A phenylalanine flanked by a proline in a surface loop marks the binding site on this target, a bacterial 4Fe-4S ferredoxin-type domain-containing protein.

Target sequence: MSGNRFLRPPGARTEKEFLSRCLQCGQCAQVCIFDCIVMHTGFNPFVAGTPEINPKIAACHLCMRCSAICPSDALHDIPIEQVRMGFAEIDRKKCYQWAEFLLCRSCYERCPIKWVAMELERGEYPVITDKCAGCGLCEHVCPAKAIIVTPTRYVDAGRKNDGGK

Starting minibinder sequence: DEELKELIENMFDTEYHLYKYLYTSLKKAKSKKERKEIIKFFRRMYRKHLIKYTIYILIILIRKLN

That phenylalanine is target F46. The 66-residue binder lays its first helix against target P45, F46, S20, R21, L23 and P71, while its second helix meets target Q24, C25, P45 and P71. Each design below is compared with its parent, the best design so far. All structures and binding effects here are computed rather than measured, so they may be mistaken.

## Design 1: L18E/F41V

Q: What does L18E/F41V, one edit in each helix, do?

A: Predicted binding is greatly reduced. In the parent, binder L18 rests on target L23, and binder F41 covers target C25 and P71. The edited binder has no reliable placement. A charge beside a leucine and a smaller side chain in place of a ring could each spoil nonpolar packing, but their effects cannot be separated here.

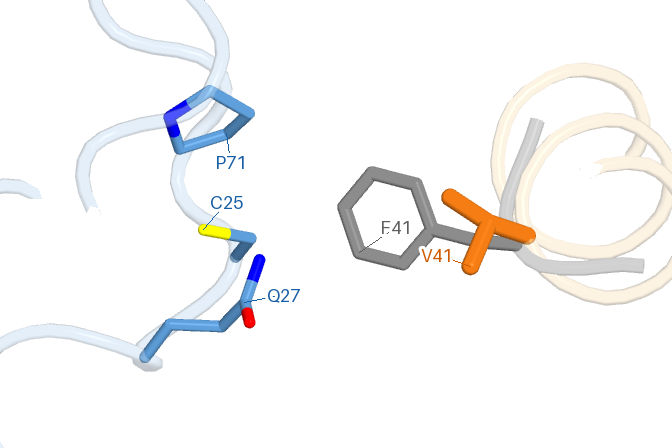
F41V, laid onto the parent's pose near target C25, Q27 and P71, with the old side chain gray, the new one orange and target residues blue. Here and below, any dashes link polar atoms that lie close in one sampled model; the discussion ignores those that don't recur across predictions.

## Design 2: H17S

Q: How does H17S, in the first helix, fare?

A: Computed binding goes down sharply. Binder H17 lies against target R21, and with serine the model cannot settle on a complex. Serine may be too short to replace the ring's contact.

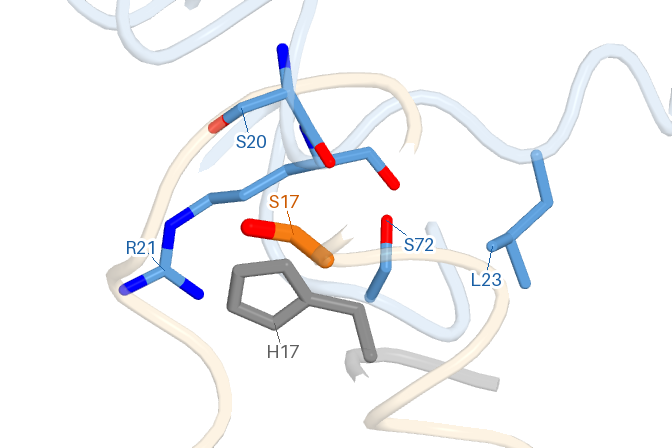
H17S, laid onto the parent's pose, with target S20, R21, L23 and S72.

## Design 3: M45W/Y56Q

Q: What follows from M45W/Y56Q in the second helix?

A: The pair is computed to be strongly unfavorable. Binder M45 touches target C25 and binder Y56 leans on target P45 in the parent, but no dependable pose remains after the edits. Tryptophan may crowd the cysteine, or glutamine may be a poor substitute for an aromatic ring against proline.

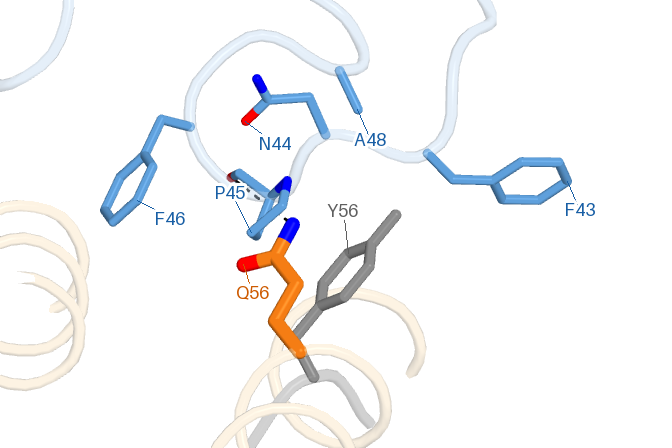
Y56Q with target F43, N44, P45, F46 and A48.

## Design 4: H17N

Q: What happens with asparagine at position 17, as H17N?

A: Predicted binding is improved, and this design becomes the parent. Where histidine rests on target R21, asparagine hydrogen-bonds to the backbone of target S20 and touches target S72. Binder N10 also gains a hydrogen bond to the target L19 backbone, while binder K52 loses one to the target P45 backbone. The two amides plausibly anchor the first helix well enough to outweigh that loss.

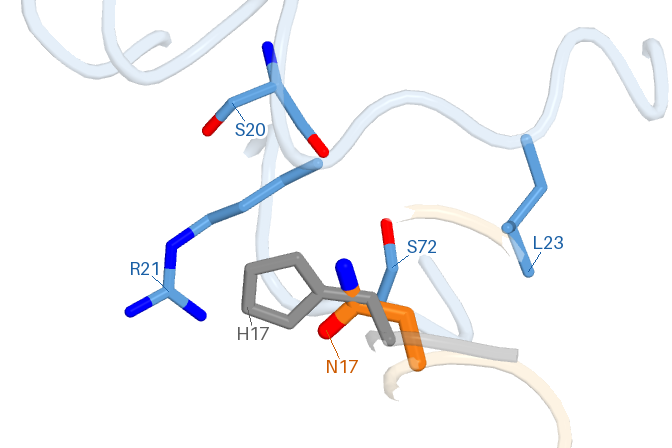
H17N with target S20, R21, L23 and S72.

## Design 5: T14I

Q: What does T14I do, one helical turn away?

A: Computed binding goes up, and the edit is carried forward. Binder T14 hydrogen-bonds to target S20 in the starting design, but in this parent it only grazes target L23. Isoleucine lightly brushes the whole target stretch from L19 to L23. A larger nonpolar side chain may fill that space better, though such faint contacts leave the reason uncertain.

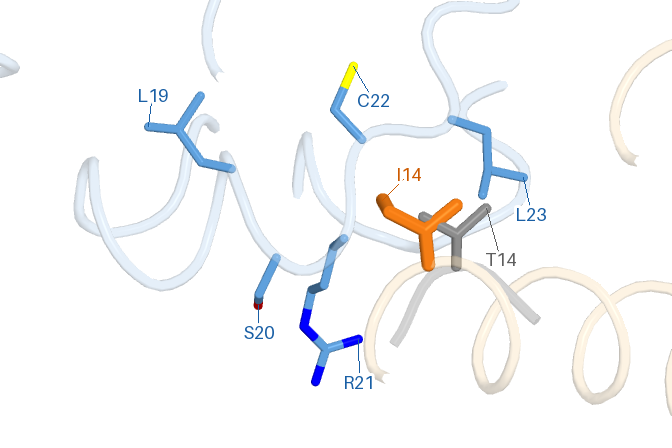
T14I with target L19, S20, R21, C22 and L23.

## Design 6: I14R

Q: How does the same position respond to I14R?

A: The design is far less likely to bind, by the model. Isoleucine's light contacts with target L19 through L23 give way to a complex with no trustworthy arrangement. A space that accepts threonine and isoleucine probably cannot house a long, charged side chain.

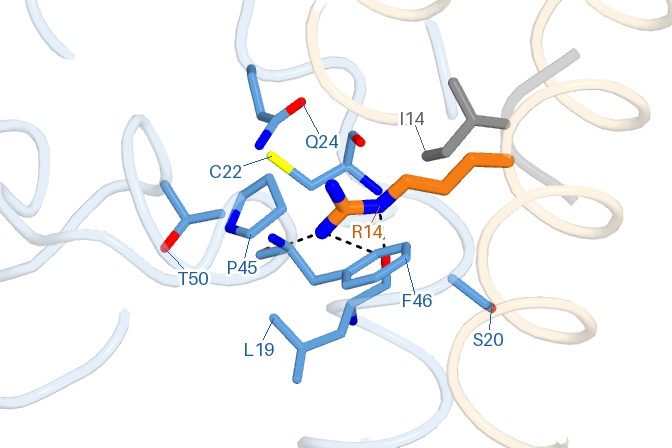
I14R with target L19, S20, C22, Q24, P45 and F46.

## Design 7: N10D

Q: What comes of exchanging an amide for an acid with N10D?

A: The edit is predicted to weaken binding severely. Binder N10 sits against target F46 and hydrogen-bonds to the target L19 backbone, whereas the aspartate design cannot be placed with confidence. Aspartate has nearly the same shape but cannot donate a side-chain hydrogen bond, so it may leave a negative charge facing a backbone carbonyl.

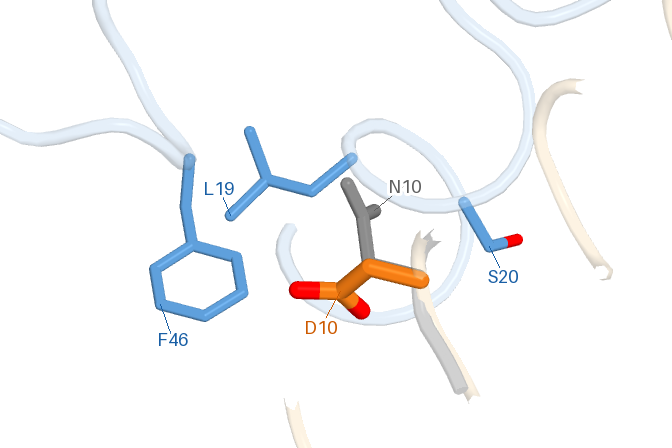
N10D, laid onto the parent's pose, with target L19, S20 and F46.

## Design 8: N66Q

Q: What is the effect of N66Q, at the binder's C-terminus?

A: Predicted binding is essentially unchanged, and the parent stays. Neither amide makes a lasting contact with the target from this loop position, which probably explains why the extra length matters so little.

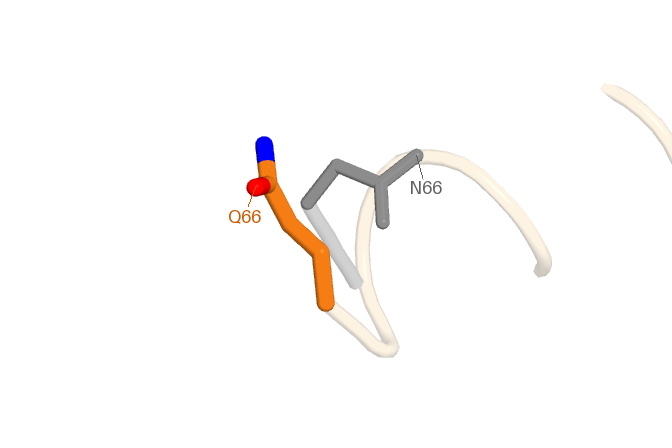
N66Q, with no target residue near enough to be drawn.

## Design 9: N17H/N66Q

Q: What happens when histidine returns as part of N17H/N66Q?

A: This design is more likely to bind, by the model, and both edits pass into the parent. Binder residue 17 gives up its hydrogen bond to the target S20 backbone but stays against target R21, which asparagine also touches by this stage. Binder K20 no longer sits near the like charge of target R21, perhaps easing repulsion.

Since N66Q alone makes little difference, histidine is the likely cause. The preference is the reverse of that in design 4, suggesting that the choice at binder position 17 depends on whether position 14 holds threonine or isoleucine.

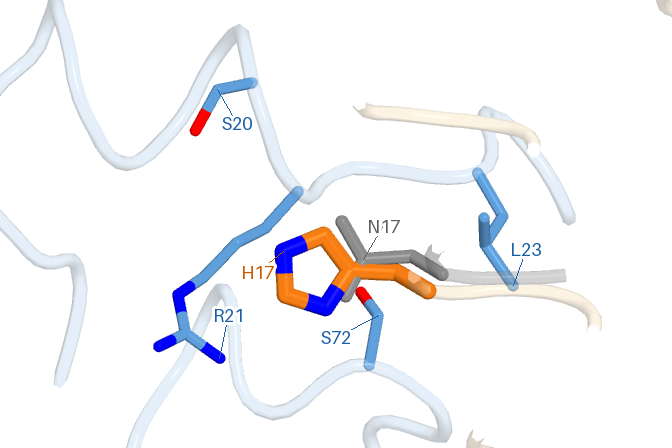
N17H with target S20, R21, L23 and S72.

## Design 10: H49K

Q: How does H49K, in the second helix, turn out?

A: Computed binding goes down steeply. In the parent, binder H49 hydrogen-bonds to the target L23 backbone and nestles against target L23 and Q24. Lysine touches both but bonds to the target C22 backbone instead, and binder F41 loses contact with target Q27 and P71. Histidine may therefore help hold the helix where F41 can reach its partners.

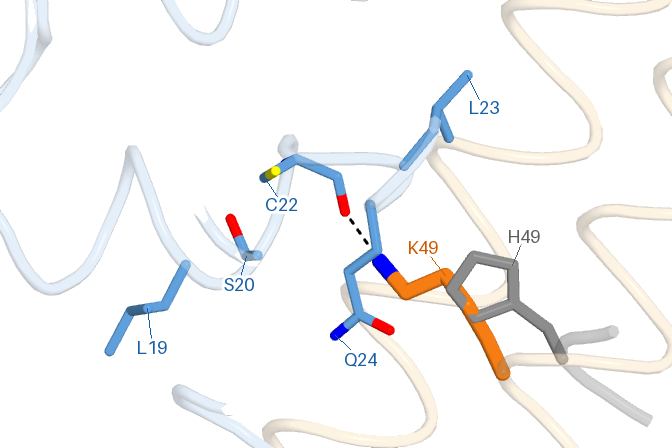
H49K with target L19, S20, C22, L23 and Q24.

## Design 11: N10Y

Q: What does an aromatic ring do at position 10, with N10Y?

A: Predicted binding is reduced. Tyrosine keeps the contact with target F46 and spreads over target L19 and S20, but lacks asparagine's hydrogen bond to the L19 backbone. Elsewhere, binder K52 gains a bond to the target A48 backbone and binder F41 leaves target Q27. Together with N10D, this suggests that a well-placed hydrogen-bond donor matters more here than added packing.

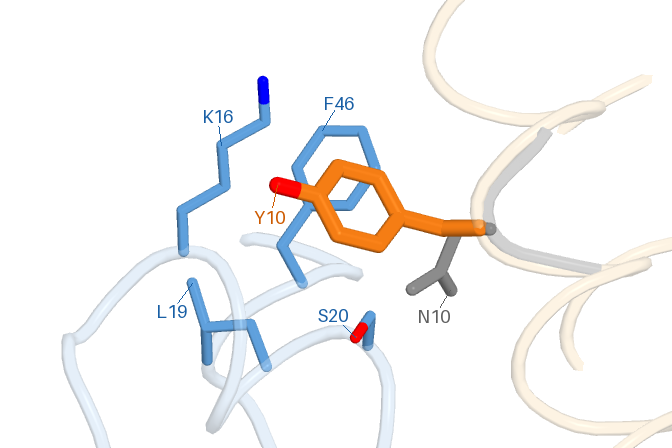
N10Y with target K16, L19, S20 and F46.

## Design 12: K48Q

Q: What results from removing a charge with K48Q?

A: Computed binding stays about level, so the parent keeps lysine. Both side chains hydrogen-bond to the target Q24 backbone, although binder F41 loses its contact with target Q27 after the edit. The position seems to need no charge as long as that bond can form.

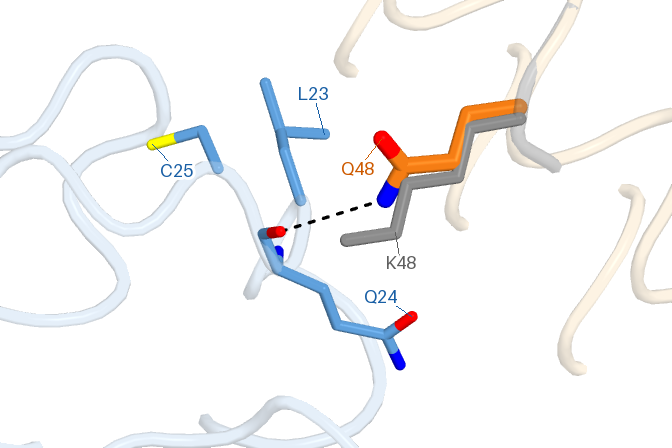
K48Q with target L23, Q24 and C25.

## Design 13: H17N/F41E

Q: How does H17N/F41E compare with the parent?

A: It is much less likely to bind, by the model. Binder residue 17 trades contact with target R21 for a hydrogen bond to the target S20 backbone. Binder F41 spans target C25, Q27 and P71, but glutamate only skims Q27. Binder H49 also lets go of target L23 and Q24, while binder K52 gains contact with target P45. An acid probably suits the largely nonpolar patch poorly, though H17N may share the cost.

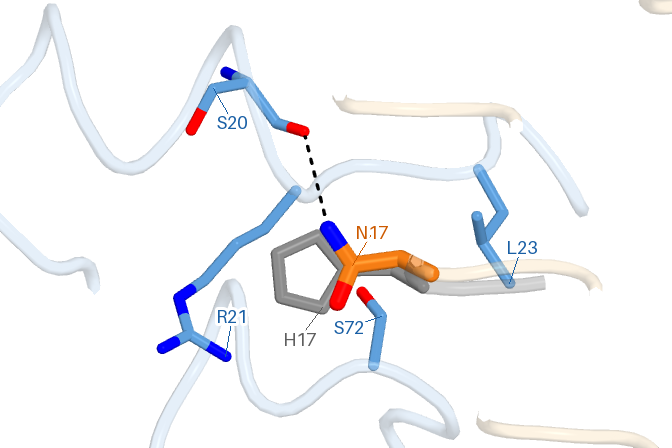
H17N with target S20, R21, L23 and S72.

## Design 14: L7V/H17L

Q: What do the first-helix edits L7V/H17L produce?

A: Together they are predicted to weaken binding greatly. Binder L7 lies on target P45 and F46, whereas the shorter valine finds no stable partner. Binder residue 17 moves from target R21 to target S72 and D73 as the pose shifts. Binder D13 leaves target S20 for a salt bridge with target R21, and binder N10 loses target L19 and F46. Either edit could start the slide, and the new polar contacts apparently do not compensate.

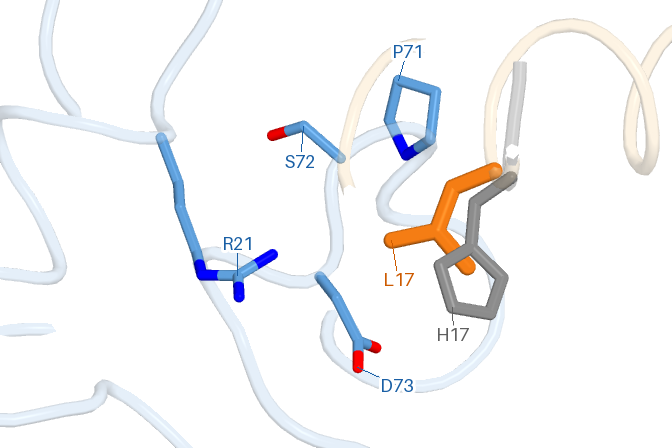
H17L with target R21, P71, S72 and D73, the parent binder laid onto the new pose.

## Design 15: H49W

Q: What happens when H49W enlarges the ring at position 49?

A: The edit is computed to be unfavorable. Tryptophan still touches target L23 but lacks histidine's backbone hydrogen bond and its contact with target Q24. The binder shifts, bringing its I14 and H17 onto target S72 and pulling its L7 off target P45 and F46. The bulkier ring probably does not fit the parent's arrangement.

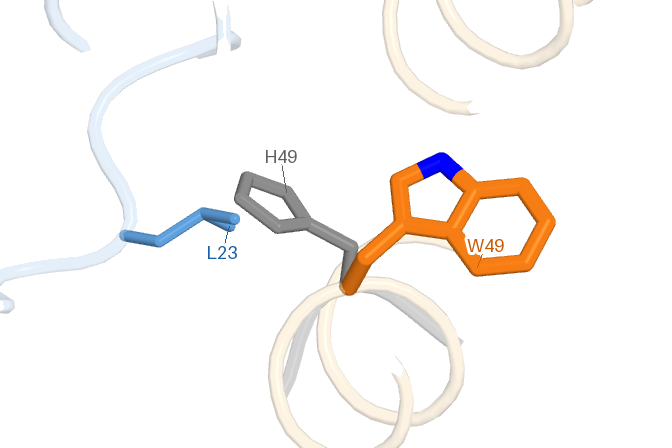
H49W with target L23, the parent binder laid onto the new pose.

## Design 16: D13L/F41H

Q: What is the result of D13L/F41H?

A: Predicted binding is reduced by a wide margin. Leucine at binder position 13 touches target S20 just as aspartate does. Histidine at position 41, however, makes only glancing contact with target C25 and Q27 and misses target P71. Binder K48 and H49 lose their bonds to the target backbone, while binder K52 gains bonds at target P45 and A48. The contacts point toward the more polar ring, but D13L is not tested alone.

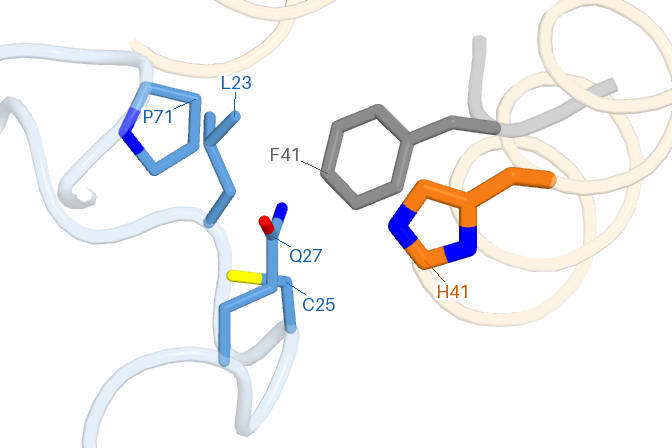
F41H with target L23, C25, Q27 and P71.

## Design 17: H17Q

Q: How does glutamine behave at position 17, with H17Q?

A: Computed binding goes down. Glutamine meets target S72 and D73 rather than histidine's partner, target R21, and the binder changes position. Binder D13 gains a salt bridge to target R21, but binder L7 loses target P45 and F46, and binder N10 loses its bond to target L19. The resemblance to design 14 suggests that residue 17 helps set where the whole first helix lies.

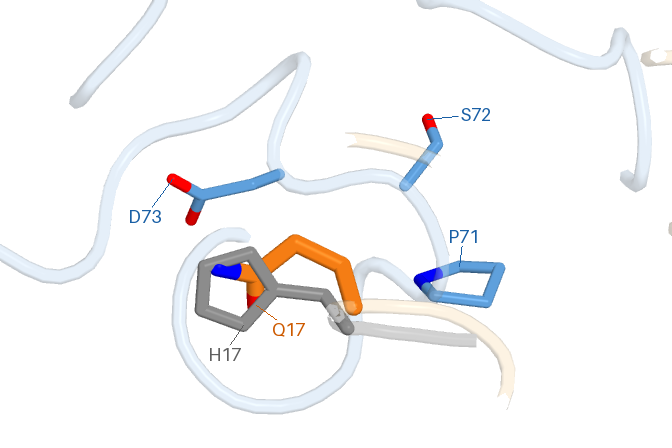
H17Q with target P71, S72 and D73, the parent binder laid onto the new pose.

## Design 18: F41L

Q: What does F41L, a swap between nonpolar side chains, do?

A: It is computed to be highly unfavorable. Of phenylalanine's partners, target C25, Q27 and P71, leucine keeps only Q27. Binder H49 loses target L23 and Q24, although binder I14 and K52 pick up contacts there. Nonpolar character alone seems insufficient, and the broad phenyl ring is probably needed to span the patch.

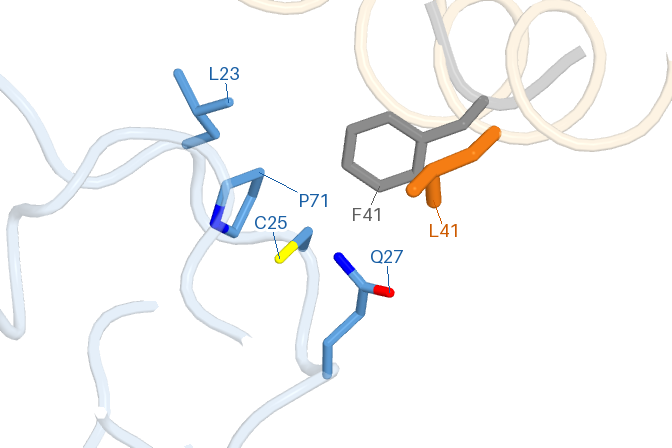
F41L with target L23, C25, Q27 and P71.

## What the target wants

The best design overall is design 9, which is far more likely to bind than the start, by the model. It differs by T14I/N66Q, since position 17 returns to histidine. N66Q is neutral when tried alone, so T14I probably supplies the gain.

Final sequence: DEELKELIENMFDIEYHLYKYLYTSLKKAKSKKERKEIIKFFRRMYRKHLIKYTIYILIILIRKLQ

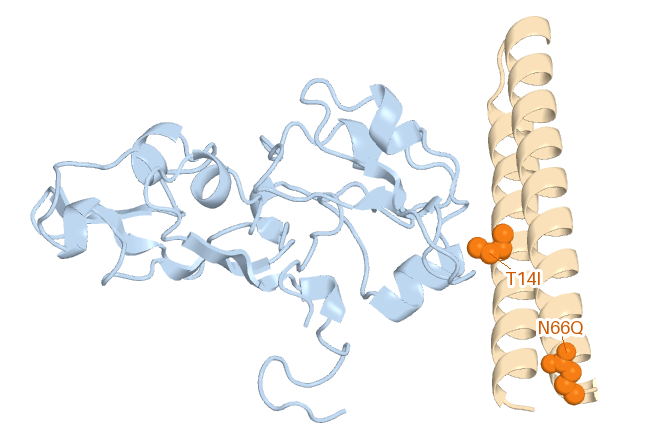
The final complex, with the target pale blue, the binder pale orange and the side chains that differ from the start as orange spheres.

On the binder's first helix, the predictions favor asparagine at position 10, bonded to the target L19 backbone beside target F46, and a compact nonpolar isoleucine at 14. With that isoleucine present, they favor histidine at 17 against target R21. On the second helix, they favor phenylalanine at 41 across target C25, Q27 and P71, and histidine at 49 bonded to the target L23 backbone. Binder position 48 accepts lysine or glutamine, both of which reach the target Q24 backbone.

Binder L7, L18, M45 and Y56 add packing against target P45, F46, L23 and C25. They look worth keeping, although each is edited only as part of a pair.

The predictions argue against aspartate or tyrosine at binder position 10, arginine at 14, serine or glutamine at 17, smaller or polar side chains at 41, and lysine or tryptophan at 49. They also disfavor edits that draw the first helix away from target P45 and F46, even when a new salt bridge forms in exchange.